# Mutating a minibinder against the fimbrin CH domain

The binder covered a mostly helical patch on a calponin-homology (CH) domain of Dictyostelium discoideum fimbrin, where phenylalanine, valine and alanine sit among polar and charged side chains.

Target sequence: DEEKVAYIDWINNCLAKDVDLKSRLPIPEDGDKFFAACNDGLLLCKLINDAVPDTIDERVLNKKNLNAFRINENQVLCINSAKAIGCNVVNIGAGDLVEGRAHLIMGLTWQIIKIGL

Starting 73-residue minibinder: NDPVEEVRVESLRTYVGRVEAGGTLSEPELESLLEGLRRAERLAATSRSPENRAALAEILRRMRARIALRRAQ

This is the structural model for those sequences.
Amino acid sequence: DEEKVAYIDWINNCLAKDVDLKSRLPIPEDGDKFFAACNDGLLLCKLINDAVPDTIDERVLNKKNLNAFRINENQVLCINSAKAIGCNVVNIGAGDLVEGRAHLIMGLTWQIIKIGL
Amino acid sequence: NDPVEEVRVESLRTYVGRVEAGGTLSEPELESLLEGLRRAERLAATSRSPENRAALAEILRRMRARIALRRAQ
């Protein structure tokens, strides 16, 4: 829980001005809300671009009118881009982000944050 | 091969696998699959990669089978 709160605080500060995330920031610390916020792939894609600018072309991210297909596109892009910047993604697939698997999301989030320090 | 096309083919392959692993498609899920189908059709029509064209043909077959199954239910 301390790790989750720390990651949420980092994300809320780093992405505070992102226009596409206005409706979900600040992320509440309680329950599974952080993992639910990661489901569509957009939050972590934005965090990747914060860590390493211009990694993901913002024009290819699906930001509005999301459906299962558009969410899947974001999730695959998130995993591929995380790998490209140096994250270890061997055990993390797009499906794990959709299902909100807490430990996998926590591990990926930490790796992205660490790259951006 | 075109790196953007490779990502799109991978995304489509992942997506159809998820559709196949799930149960009966809801109406919104069917609409999403139809959008994916249109994306796959456009890529298949324009791809210059024999490997990607073959992968897209198989992806299209799988998507069409799933759409047909849903409509029969």

The binder's first helix lay along the target from A68 to N80 and reached A94, while its second met target N67 through R70, plus E73. All structures and binding effects described here were computed, and none was measured in a lab. Each step mutated the best design so far, called the template.

1. Y15M replaced a first-helix tyrosine that rested against target A68, F69 and N72. The variant was predicted to bind far worse and could not be placed reliably on the target. A flexible methionine probably could not reproduce the broad, rigid surface of the ring.

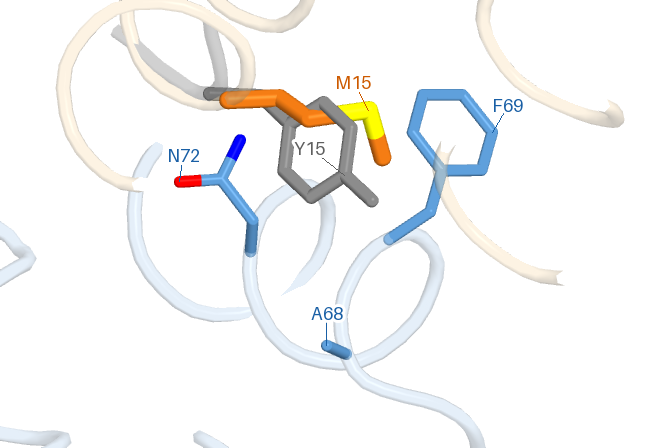
Y15M overlaid on the template's pose, with the old side chain gray, the new one orange, and target A68, F69 and N72 blue. These views use one predicted model apiece and draw its polar contacts as dashes; some don't hold up in repeat predictions, and the text doesn't count them.

2. S32R changed a second-helix serine that touched target N67 and hydrogen-bonded to the backbone of A68. Predicted affinity was far lower, and no dependable binding arrangement emerged. A serine that close to the target backbone likely occupied too small a space for arginine.

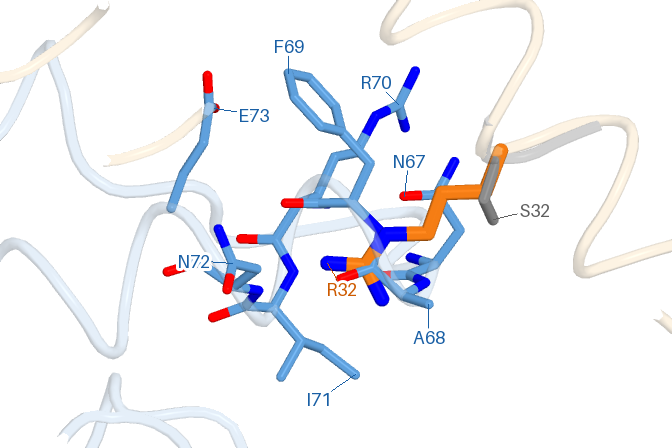
S32R overlaid on the template's pose, beside target N67 through E73.

3. R39M swapped out a second-helix arginine that leaned on target F69 and formed a salt bridge with E73. This design was predicted to bind better and became the template. Methionine gave up the salt bridge but kept the F69 contact, suggesting that a nonpolar neighbor for the aromatic ring was worth more here than the charge pair.

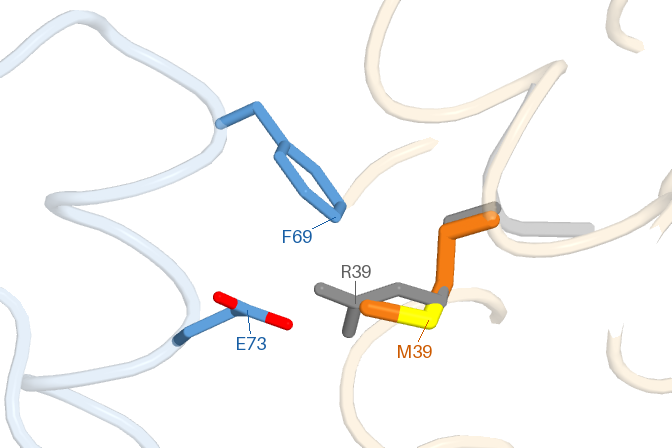
R39M beside target F69 and E73.

4. S32A removed the hydroxyl from the serine that met target N67 and the A68 backbone. The mutation was predicted to be helpful and was carried forward. Alanine still touched N67, without the hydrogen bond. That bond may not have repaid the cost of stripping water from the hydroxyl, and alanine also tends to stabilize helices.

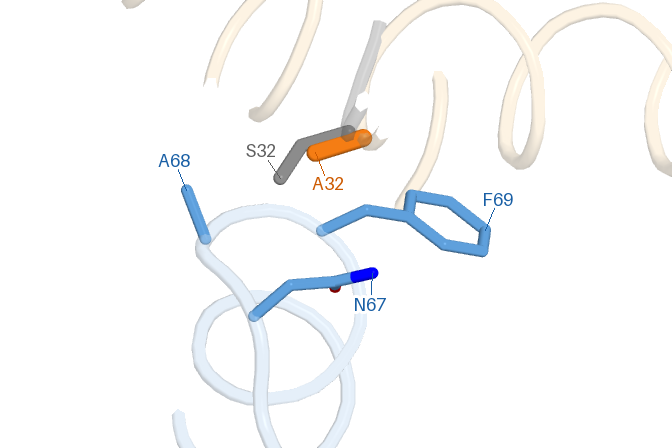
S32A with target N67, A68 and F69.

5. R8H altered a first-helix arginine that only grazed target E73. Predicted affinity was about the same, so the template kept arginine. Histidine made similarly marginal contact, which suggests that neither side chain contributed much in this design.

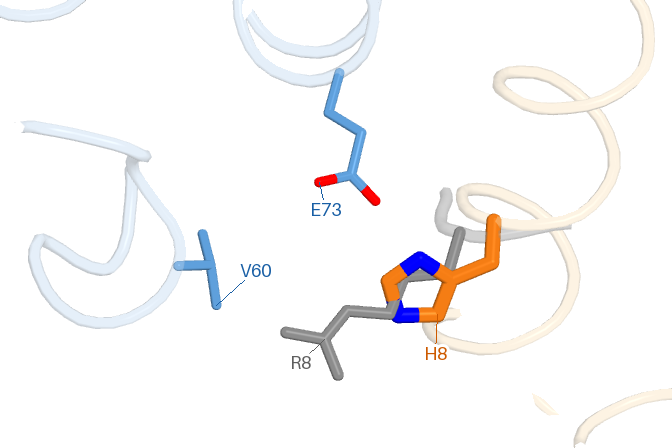
R8H near target V60 and E73.

6. R18F replaced a first-helix arginine that hydrogen-bonded to target N72, Q75 and the backbone of A94, while also lying against A94. The result was a far poorer predicted binder. Phenylalanine touched only N72, and its inability to make side-chain hydrogen bonds was a likely cause.

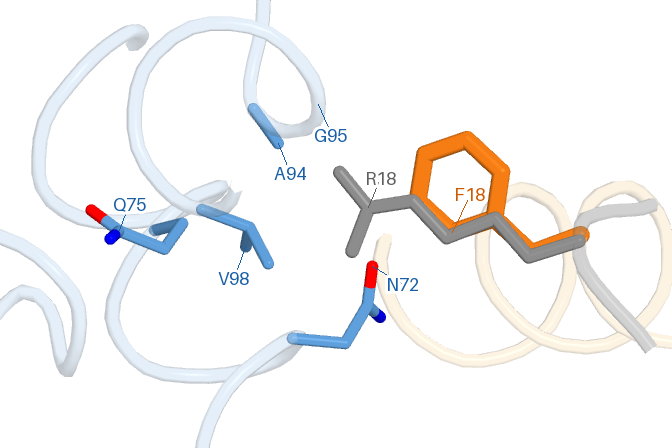
R18F among target N72, Q75, A94, G95 and V98.

7. R18Y put tyrosine in place of the same arginine linking target N72, Q75 and A94. It too was predicted to bind far worse. Tyrosine contacted target G95 and hydrogen-bonded to its backbone, but lost the original partners. A hydroxyl on a stiff ring apparently could not stand in for arginine's flexible reach and fan of donors.

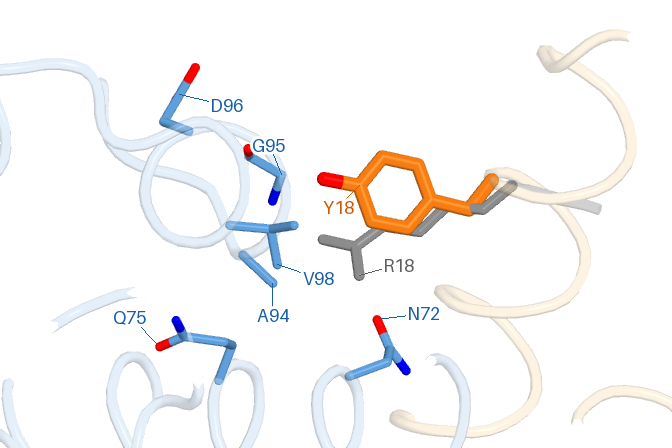
R18Y with target N72, Q75, A94 and G95.

8. R18A cut that arginine, with its bonds to target N72, Q75 and A94, back to a methyl group. Predicted affinity was lower, though the drop was smaller than with either ring. Alanine made no lasting target contact, while binder V7 gained one with target L77. Losing the polar bonds probably hurt all three variants, with awkward bulk adding a penalty for the aromatics.

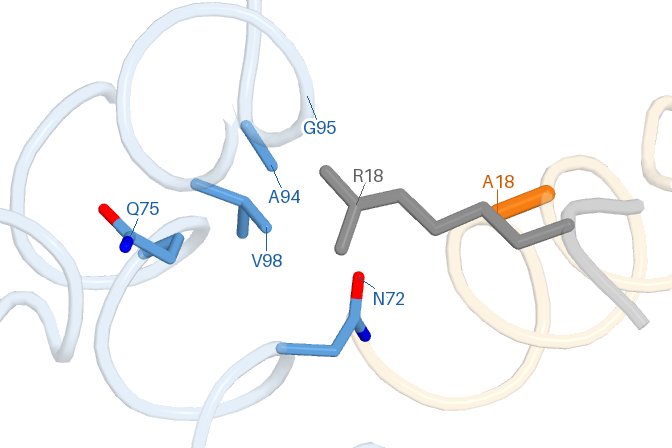
R18A facing target N72, Q75 and A94.

9. S11L enlarged a first-helix serine that touched target V76 and hydrogen-bonded through its own backbone to target N72. The mutation was predicted to be very harmful, leaving no trustworthy pose. With the helices close enough for a backbone bond, branched leucine probably had no room.

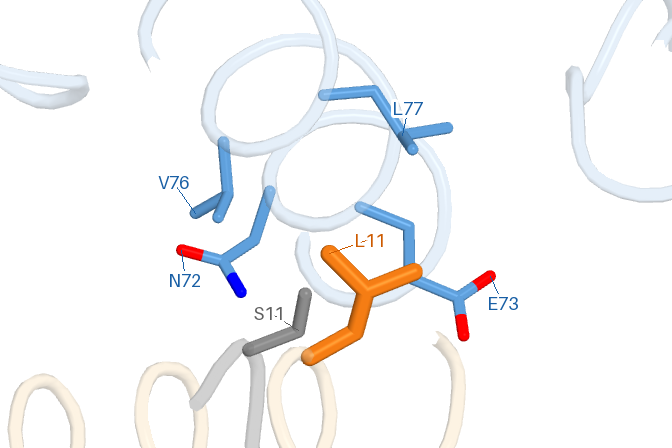
S11L near target N72, E73, V76 and L77.

10. A32E introduced glutamate where the template's alanine met target N67. The variant was a much poorer predicted binder, and its position on the target was uncertain. Since positively charged arginine had also fared badly here, size seemed a likelier problem than the sign of the charge.

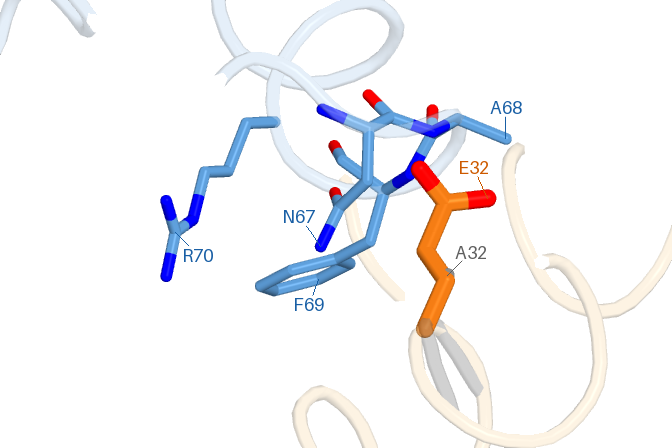
A32E overlaid on the template's pose, beside target N67 through R70.

11. V7H changed a first-helix valine that had no consistent contact with the target. Predicted affinity was higher, and the variant became the template. Histidine lay against target E73, V76 and L77, although binder R18 lost its hydrogen bond and packing with target A94. The larger, polar ring plausibly suited this mix of acidic and hydrophobic neighbors well enough to outweigh that loss.

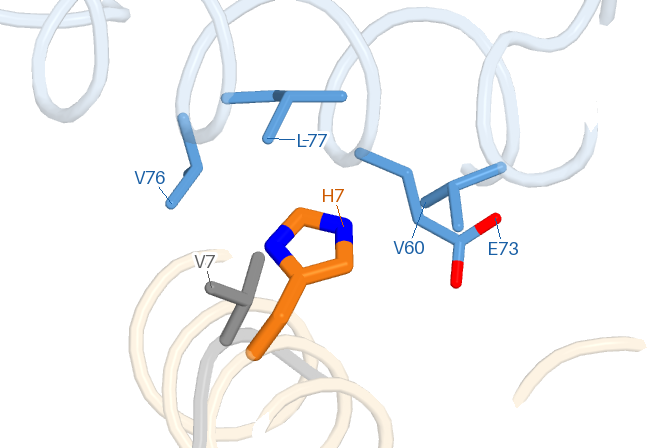
V7H with target V60, E73, V76 and L77.

12. S11H replaced the serine that now touched target E73 and still made its backbone bond to N72. This variant was predicted to bind worse. Histidine kept that bond, contacted target F69, N72 and E73, and hydrogen-bonded to the backbones of F69 and E73, while binder H7 lost touch with E73. The added contacts do not explain the decline, though crowding between the helices might.

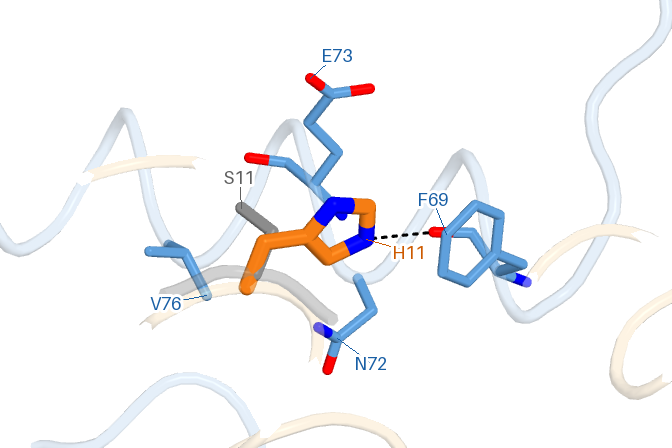
S11H among target F69, N72, E73 and V76.

13. A32Q put glutamine in place of the alanine beside target N67. Predicted affinity was much lower, with no convincing docked arrangement. Glutamine is roughly glutamate's size but neutral, strengthening the inference that this site lacked space.

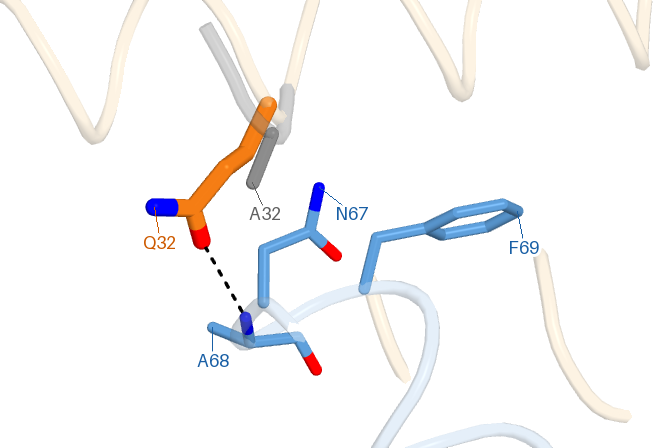
A32Q with target N67, A68 and F69.

14. Y15D exchanged the tyrosine covering target A68, F69 and N72 for aspartate. The change was predicted to be very harmful, and no reliable complex emerged. A short, charged side chain would likely leave the nonpolar part of that patch uncovered and be costly to bury.

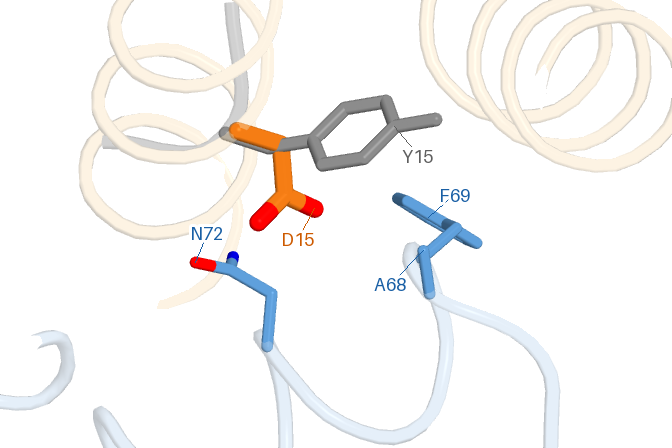
Y15D overlaid on the template's pose, by target A68, F69 and N72.

15. S11R placed arginine at the serine next to target N72 and E73. The design was predicted to bind far worse and had no well-defined pose. Any attraction to E73 was presumably outweighed by bulk, consistent with the leucine and histidine results.

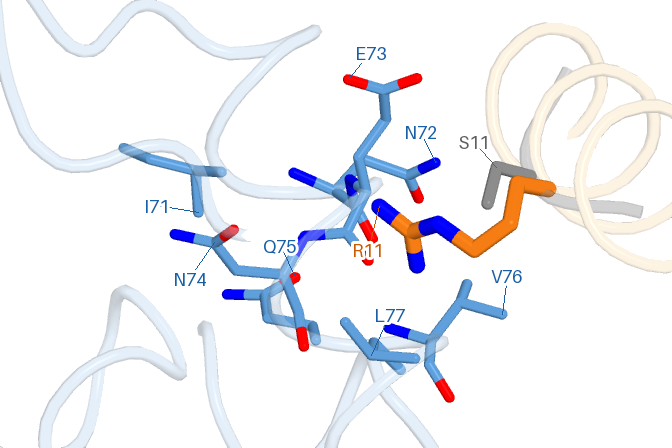
S11R overlaid on the template's pose, along target I71 through L77.

16. Y15L substituted leucine for the tyrosine against target A68, F69 and N72. It gave a far poorer predicted binder. Leucine found no stable contact, the binder shifted, and binder L12, A32 and E35 lost their packing against target F69, N67 and R70, respectively. Hydrophobicity alone seemed insufficient, and the tyrosine may have helped seat both helices.

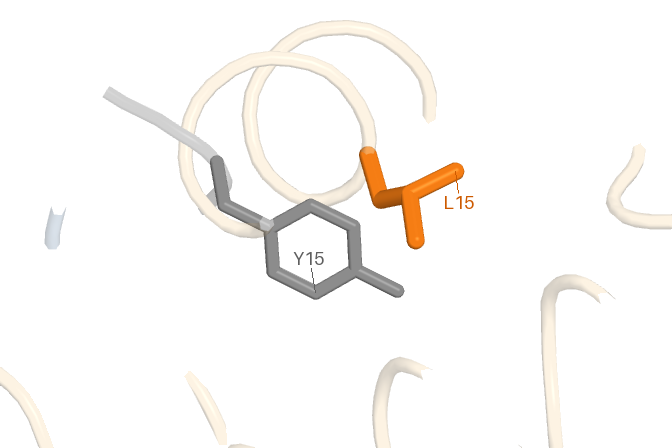
Y15L, with the template overlaid on the variant's pose.

The best design overall came from step 11 and carried V7H+S32A+R39M. It was predicted to bind far better than the starting design, with a confidently modelled interface.

Final sequence: NDPVEEHRVESLRTYVGRVEAGGTLSEPELEALLEGLRMAERLAATSRSPENRAALAEILRRMRARIALRRAQ

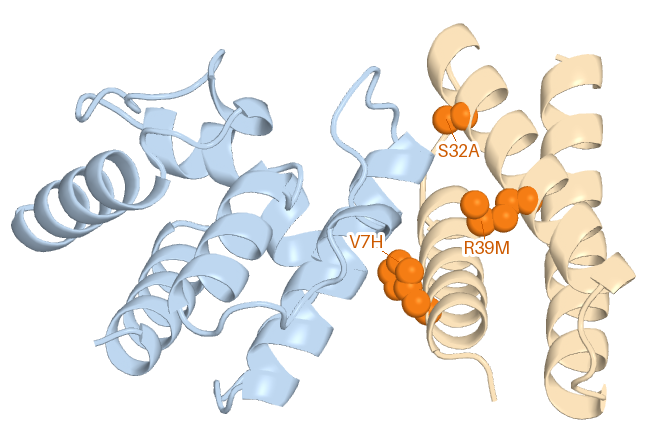
The final complex, with the target pale blue, the binder pale orange, and the side chains of V7H+S32A+R39M as orange spheres.

The predictions favored a binder that surrounded target F69 with Y15, L12 and M39. Tyrosine was preferred over every alternative tried at binder position 15, though no other aromatic was tested, and methionine beat arginine at 39. Histidine at 7 extended coverage over target E73, V76 and L77, while arginine at 18 supplied hydrogen bonds to target N72 and Q75. The close approaches favored small residues, serine at 11 and alanine at 32.

Other final contacts came from residues that, like L12, were never mutated, so their importance was untested. Binder E35 touched target F69, hydrogen-bonded to N67 and formed a salt bridge with R70. Binder E10 and T14 covered target V76, E10 also bonded to target N80, and binder V4 met target V60. Binder R8 ended up in a salt bridge with target E73, although replacing it earlier had been predicted to be harmless.

The predictions argued against larger side chains at binder positions 11 and 32, aliphatic or acidic replacements for Y15, and trading R18 for an aromatic ring or alanine.